Researcher: The target is an HTH cro/C1-type domain-containing protein from Rhodobacterales.

Target sequence: MSTDKTTYSMILCSLMSQSCGQQEIKQKDFFQESGIATGTWSRIMRGQAHFQIEDVRSACRILNCSVGELTSKADRMQVQLDKKEGVKVVSKEDLKSEGSPAGALIAGAALAFLLLRLSK

Starting binder: MSEAERRRIEVERLERIIDRYAAEIARLQAAIASMLDDPSGSSAKNSRIWDLNQEVIRLGRRVVELEN

Modelled complex:
């Protein structure tokens, strides 16, 4: 049986995007203020990169939250994705080493929708 | 009309609205997936993907609100 997968960085992308939408932070301001390259963001969304901790710290400053708040939420979503949706959080190396992904890679809008429903 | 019938009509109305939002979310997800599968990256494409993700988030939030 194949297993749907995502990465922790993809969960962070979805949470950051949700926060930007809620706070009406524009795309340009988010990337400009955080210093995160849009190319890095795009590769993360494809499972080809991960955030560095300094990226997360910078994003949190623009999002007006602590790193602990963001990662606690991501950790809760990881548990709920596993328990309720059967979605496993894996590393990008795990995605590459499989060769042929038997399950779907859950990212972007699909992940965002799942996380909204899991947040209750 | 009875109160029970009024409630049933309202539930059916909300279900149709939720179905419309769910269909639009699915359409946006397919558009985003198509853009991500295209290896040609550009600032315009990345900006469009961001905007579509924001719309999915907005519609998804509406669906959750209506289900509660």
């Amino acid at each position: 049986m194949s297993t749907d997968k995502t990465t922790y960085s993809m969960i962070l992308c979805s949470l950051m995007s949700q926060s930007c939408g809620q706070q009406e932070i524009k795309q340009k301001d988010f990337f400009q203020e955080s210093g995160i390259a849009t190319g890095t963001w795009s590769r993360i969304m494809r499972g080809q990169a991960h955030f560095q901790i300094e990226d997360v710290r910078s994003a949190c400053r623009i999002l007006n939250c602590s790193v602990g708040e963001l990662t606690s939420k991501a950790d809760r979503m990881q548990v709920q994705l596993d328990k309720k949706e059967g979605v496993k959080v894996v590393s990008k190396e795990d995605l590459k080493s499989e060769g042929s992904p038997a399950g779907a890679l859950i990212a972007g809008a699909a992940l965002a929708f799942l996380l909204l429903r899991l947040s209750k | 009309m009875s109160e029970a019938e009024r409630r049933r009509i309202e539930v059916e109305r909300l279900e149709r609205i939720i179905d419309r939002y769910a269909a639009e979310i699915a359409r946006l997800q397919a558009a985003i997936a198509s853009m991500l599968d295209d290896p040609s990256g550009s600032s315009a494409k990345n900006s469009r993907i961001w905007d579509l993700n924001q719309e999915v988030i907005r519609l998804g939030r509406r669906v959750v609100e209506l289900e509660n």

Modeller: All structures and binding outcomes here are computed predictions, with no affinity measurements behind them.

Researcher: The first variant is E67→L/N68→D. Binder E67 forms a salt bridge with target R117, and N68 grazes target K120. These swaps would impair predicted recognition. True?

Modeller: True, predicted recognition suffers, and the binder has no reliable placement. Leucine cannot pair with arginine's charge, but either swap could be responsible.

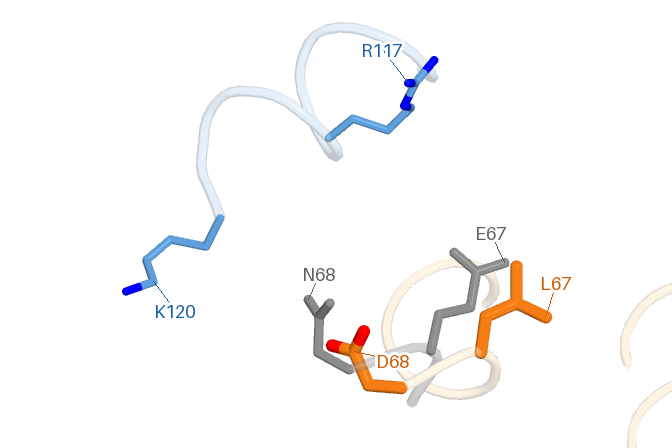
E67→L/N68→D near target R117 and K120, with old side chains gray, new ones orange and target residues blue. Only one of the repeated predictions is pictured each time, with dashes for its possible hydrogen bonds; only those that persist from model to model count as bonds in the text.

Researcher: Binder W50 packs against target C20, Q27, F30, F31 and W41, while N46 brushes target Q27, T38 and S42. Which way does predicted binding move with N46→S/W50→Q?

Modeller: Sharply downward, with no trustworthy pose. A polar glutamine is probably a poor substitute for a broad ring in that largely aromatic pocket, though N46 changes too.

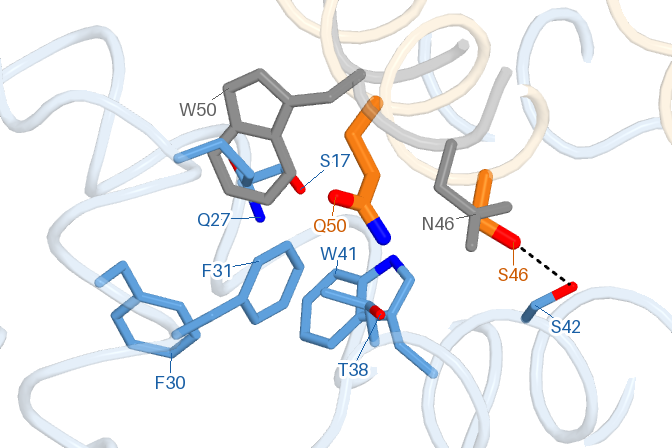
N46→S/W50→Q with target Q27, F30, F31, W41 and S42.

Researcher: Binder S47 hydrogen-bonds to target Q27, beside W50's pocket. Does S47→L/W50→V tighten or loosen the modelled complex?

Modeller: It loosens it, and the docking is uncertain. Leucine lacks serine's hydroxyl, and valine, although hydrophobic, is likely too small to replace tryptophan.

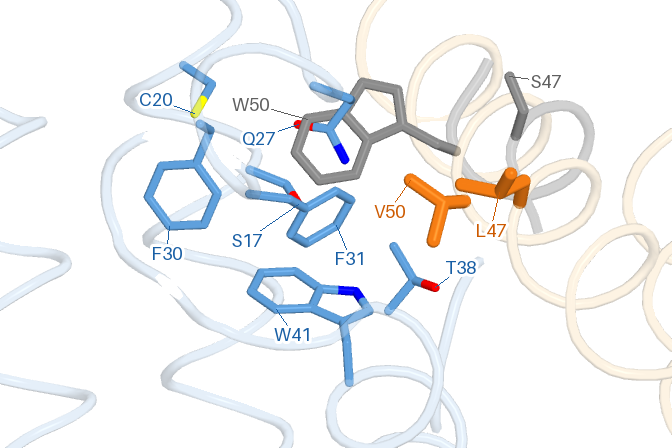
S47→L/W50→V with target C20, Q27, F30, F31 and W41.

Researcher: W50→N/N53→M changes the same tryptophan and binder N53, which hydrogen-bonds to the backbone of target A109. Predicted recognition would suffer. True?

Modeller: True, it is predicted to weaken, without a dependable pose. Every variant lacking W50 has lost ground, which suggests the ring matters, although it never changes alone.

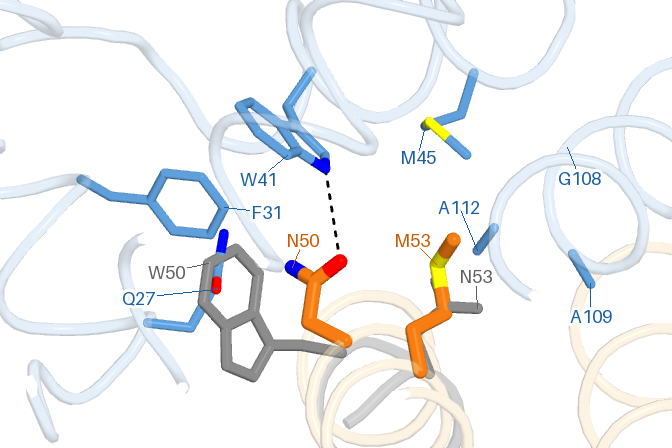
W50→N/N53→M with target F31, W41, M45 and A109.

Researcher: Next is Q29→K/V56→T/I57→A/E67→D. Binder Q29 rests on target A109 and A110, V56 on A109, and I57 on S17 and Q18, while E67 pairs with target R117. Where does predicted binding go?

Modeller: Downward, and no clear pose emerges. Adding charge and polarity beside the target's alanines while shrinking I57 may weaken the packing, but the effects cannot be separated.

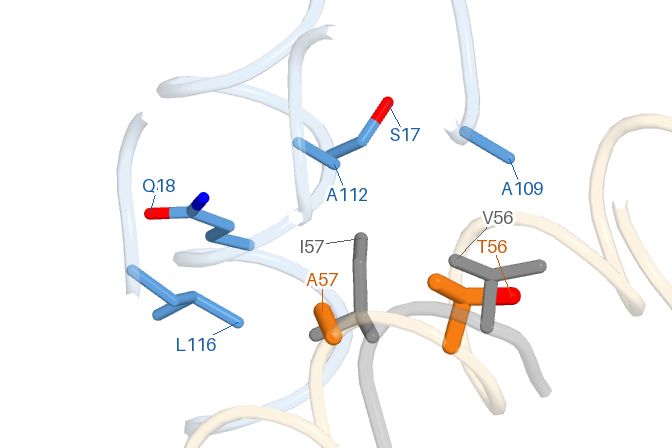
V56→T/I57→A with target S17, Q18, A109 and L116.

Researcher: Binder L36 packs on target R46 and bonds to it through its own backbone. S47 bonds to target Q27, Q54 to the backbone of target S17, and E67 pairs with target R117. Is the modelled complex tighter or looser with L36→P/S47→N/Q54→R/E67→D?

Modeller: Looser, with the binder's position in doubt. Proline could distort the end of the first helix, and the other swaps alter the reach of polar side chains. Any might contribute.

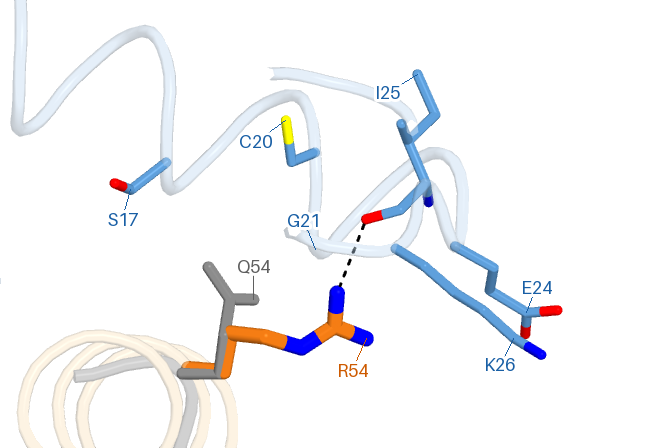
Q54→R with target S17, C20, G21 and E24.

Researcher: N53→S/E67→F changes the binder residues that bond to the target's A109 backbone and R117. It would impair predicted recognition. True?

Modeller: True, the prediction worsens and offers no convincing pose. Serine may be too short for asparagine's hydrogen bond, and phenylalanine cannot form a salt bridge.

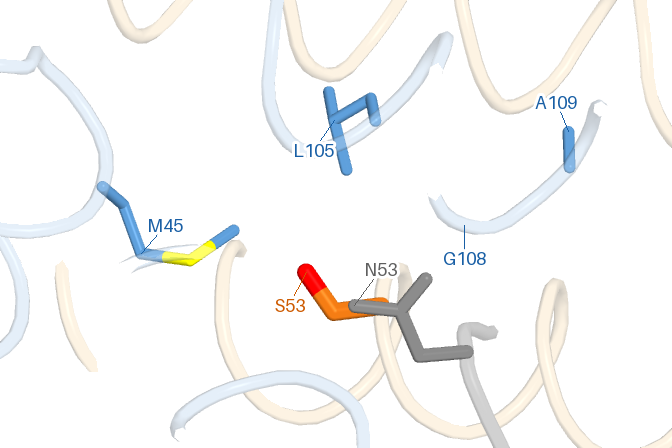
N53→S with target M45, L105, G108 and A109.

Researcher: Binder loop residues S40 and G41 have no steady contact with the target. Which direction does predicted binding take with S40→D/G41→E?

Modeller: Upward, so this variant becomes the parent. The backbone of D40 hydrogen-bonds to target R46, and E41 forms salt bridges with target R43 and R46. An acidic loop plausibly complements these arginines.

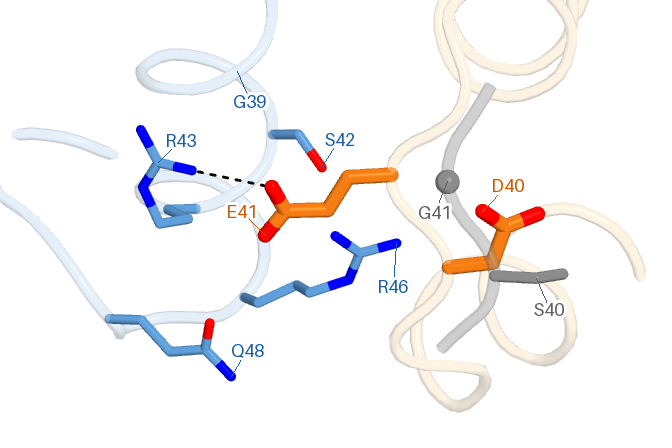
S40→D/G41→E with target S42, R43 and R46.

Researcher: In the binder's first helix, I32 packs on target A109 and M35 just reaches target R46. Does I32→V/M35→L tighten or loosen the modelled complex?

Modeller: It tightens it, and both swaps carry forward. V32 and L35 keep the same partners, while binder I57 gains packing on target L116. A shorter side chain against A109 may let the binder settle differently, though neither swap is isolated.

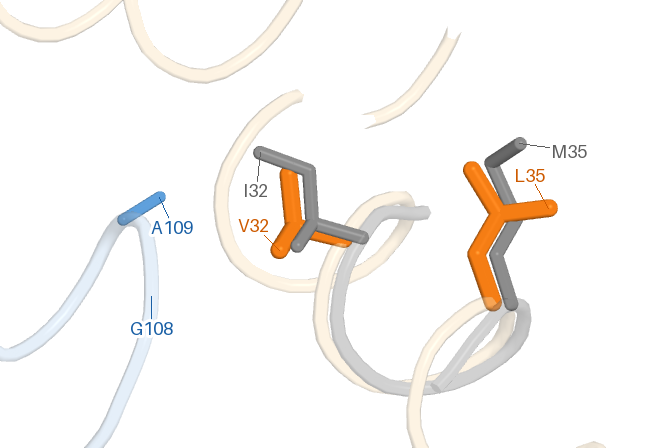
I32→V/M35→L with target G108 and A109.

Researcher: Binder R16 makes no lasting target contact, and I25 lies against target F113. R16→A/I25→V would impair predicted recognition. True?

Modeller: True, it is predicted to decline, so the parent stays. V25 still meets F113, A16 touches nothing on the target, and binder N68 gains a hydrogen bond to target K120. These contacts do not explain the decline.

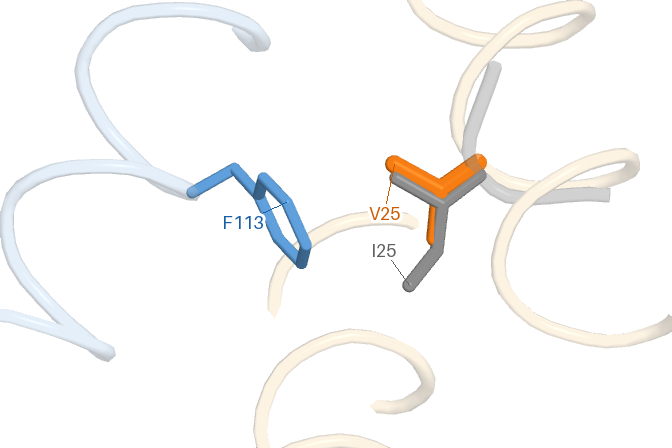
I25→V with target F113.

Researcher: Now I25→V/D37→A/D38→S/V63→I. Binder I25 sits on target F113, D37 has no steady partner, D38's backbone bonds to target R46, and V63 skims target R117. Which way does predicted binding move?

Modeller: Upward, and all four swaps enter the parent. I63 joins V25 on F113, S38 keeps the backbone bond, A37 stays out of contact, and binder N53 gains packing on target A109. Extra hydrophobic cover for the F113 ring may help. I25→V appears in both a loss and a gain, so its own effect is unclear.

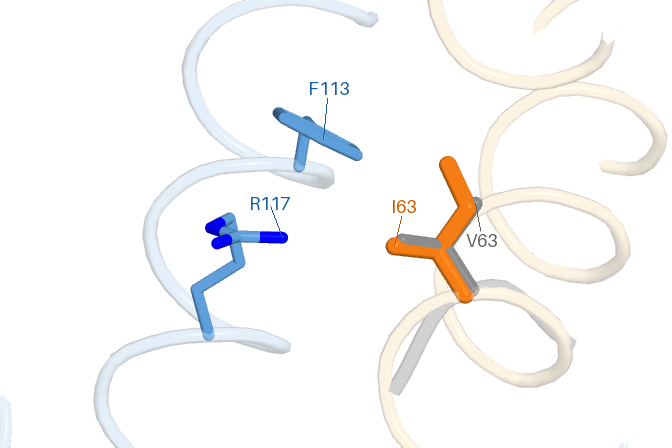
V63→I with target F113 and R117.

Researcher: Binder D40 bonds through its backbone to target R46, and V56 packs on target A109. Does D40→Q/V56→L tighten or loosen the modelled complex?

Modeller: It loosens it greatly. Q40 only grazes R46. L56 still touches A109, but binder N53 loses both its hydrogen bond and its packing there. The longer leucine may hold that target segment away, and the loop's lost charge could add to the cost.

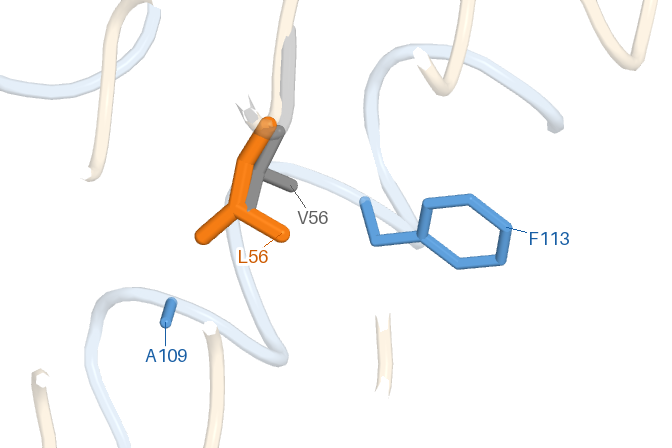
V56→L with target A109 and F113.

Researcher: I49→V/V56→L pairs that swap over target A109 with one at binder I49, which has no steady target contact. Predicted recognition would suffer. True?

Modeller: True, the predicted loss is large, and the pose is unreliable. Both variants with L56 fall steeply despite different companion swaps, which points to limited room beside A109.

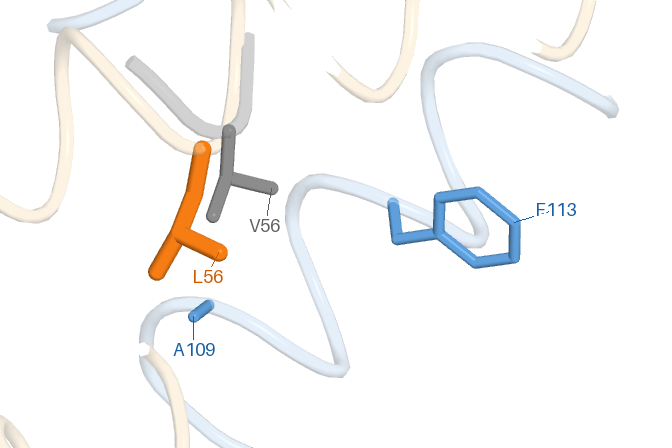
V56→L shown against target A109 and F113.

Researcher: Binder D40's backbone bonds to target R46, E41 pairs with target R43, and binder N46 bonds to target S42. I57 packs on target S17, Q18, A112 and L116. Where does predicted binding go with D40→L/E41→P/N46→D/I57→Y?

Modeller: Far downward. L40 and P41 lose touch with the target, binder L36 and S38 lose their backbone bonds to R46, and N53 no longer packs on target A109. Y57 shifts onto target Q18, Q22 and L116. D46 keeps the S42 bond and gains a salt bridge with R46, and binder V56 picks up target F113, but these gains probably cannot offset the disengaged loop.

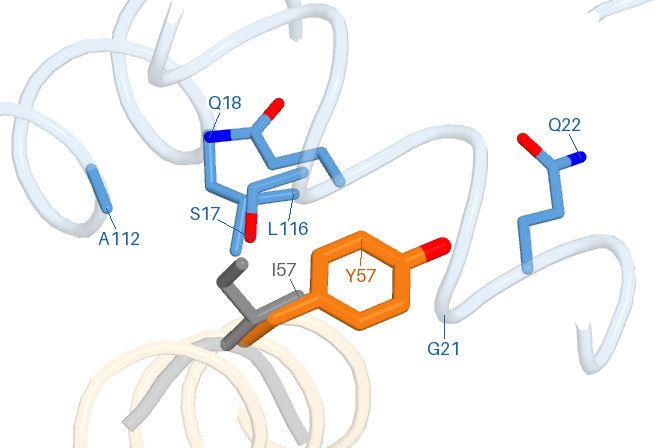
I57→Y with target S17, Q18, Q22, A112 and L116.

Researcher: Binder S38 has a backbone bond to target R46, and E67 a salt bridge with target R117. Does S38→Y/E67→Y tighten or loosen the modelled complex?

Modeller: It loosens it severely, leaving no credible pose. A bulky ring might disturb the loop's shape around R46, and Y67 gives up a charge. The blame cannot be divided.

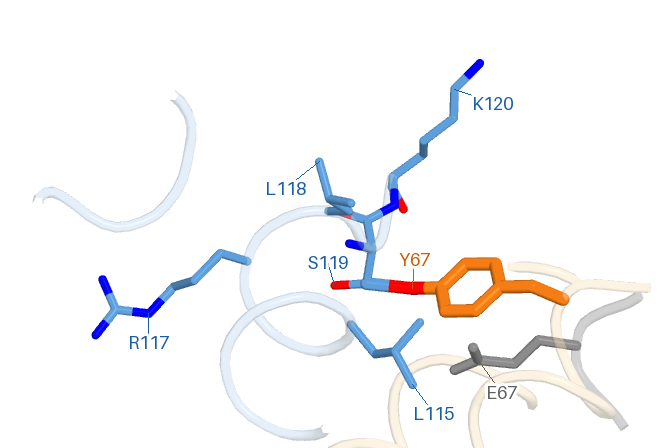
E67→Y with target L115, R117 and K120.

Researcher: Binder Q29 packs on target A109 and A110, and binder K45 sits near target R46. Q29→A/K45→A would impair predicted recognition. True?

Modeller: Not true; predicted recognition improves, and this is the new parent. A29 keeps both contacts, A45 has no steady partner, and the backbone of binder L35 gains a bond to R46. Removing lysine likely relieves repulsion between positive charges, and alanine may fit snugly against the target's alanines. Either or both could account for the gain.

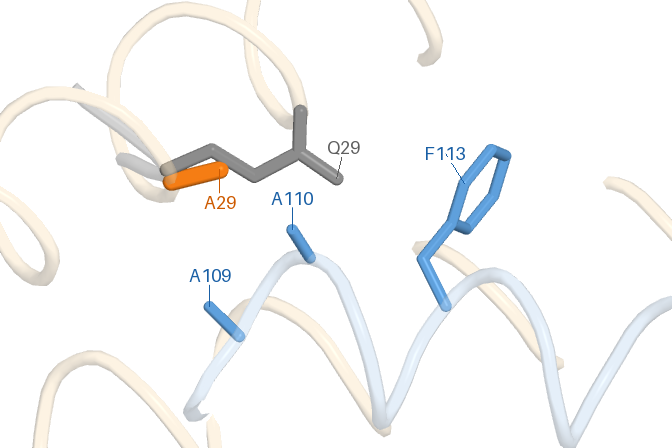
Q29→A with target A109, A110 and F113.

Researcher: Binder V11 has no stable target contact, and binder N46 hydrogen-bonds to target S42. Which way does predicted binding move with V11→P/N46→D?

Modeller: It stays about level, so the parent is kept. P11 makes no target contact and D46 retains the S42 bond. Binder S38 loses its bond to target R46, and E41 its bridge to target R43, with little apparent cost. This suggests N46→D was not the main problem in the variant that also changed the loop and I57.

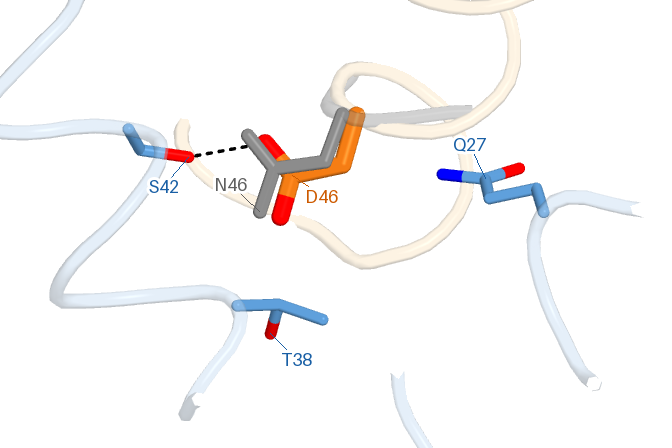
N46→D with target Q27, T38 and S42.

Researcher: Binder V32 packs on target A109, S38's backbone bonds to target R46, and E41 pairs with target R43. E67 has no steady contact in this parent. Does V32→E/S38→K/E41→R/E67→S tighten or loosen the modelled complex?

Modeller: It loosens it greatly. E32 bonds to target S42 and pairs with R46, while K38, R41 and S67 have no steady partners. Binder I18 replaces V25 on target F113, A29 leaves target A109, and L35 loses its bond to R46. The binder seems to shift, perhaps because its now positive loop is repelled by the arginines while E32 is drawn toward them.

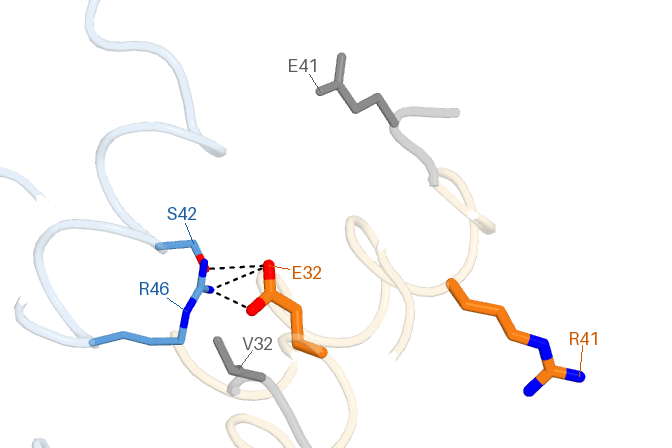
V32→E/E41→R with target S42 and R46, the old binder laid onto the new pose.

Researcher: Which design comes out best overall?

Modeller: The parent formed by Q29→A/K45→A, which carries I25→V/Q29→A/I32→V/M35→L/D37→A/D38→S/S40→D/G41→E/K45→A/V63→I relative to the start. It is predicted to bind far better than the starting binder, with a confidently modelled interface.

Its sequence is: MSEAERRRIEVERLERIIDRYAAEVARLAAAVASLLASPDESSAANSRIWDLNQEVIRLGRRIVELEN

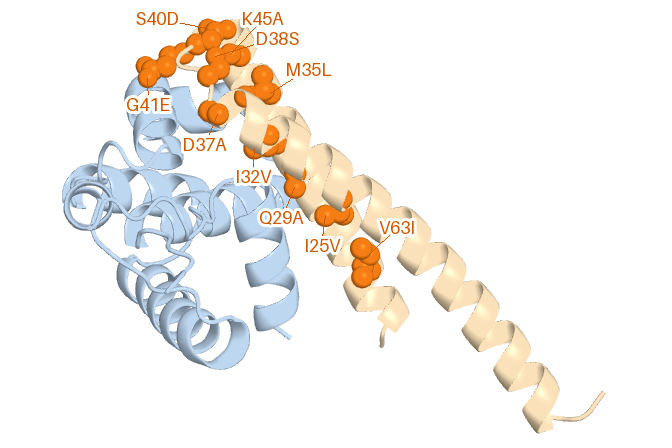
The whole final complex, with the target pale blue, the binder pale orange and side chains that differ from the start as orange spheres.

Researcher: What does this target want from a binder?

Modeller: The predictions favor tryptophan at binder position 50, in the pocket of target C20, Q27, F30, F31 and W41. Around it, binder N46, S47 and Q54 supply hydrogen bonds to target S42, Q27 and the S17 backbone. Binder I57 covers target S17, Q18 and L116, and R61 reaches target Q18 and Q22.

Against target A109 and A110, they favor compact nonpolar side chains, namely binder A29, V32 and V56, with N53 bonding to the A109 backbone. Target F113 takes aliphatic packing from binder V25 and I63.

Near target R43 and R46, they favor an acidic loop with D40 and E41, and a neutral residue at binder position 45. The backbones of binder L35, L36, S38 and D40 all bond to R46. The starting salt bridge from binder E67 is absent from the best design, so it appears dispensable.

The predictions argue against replacing W50, lengthening V56 to leucine, or bringing positive charge or bulky rings into the loop. Because the swaps all come in groups, these preferences are inferences, and whether any design really binds remains unknown.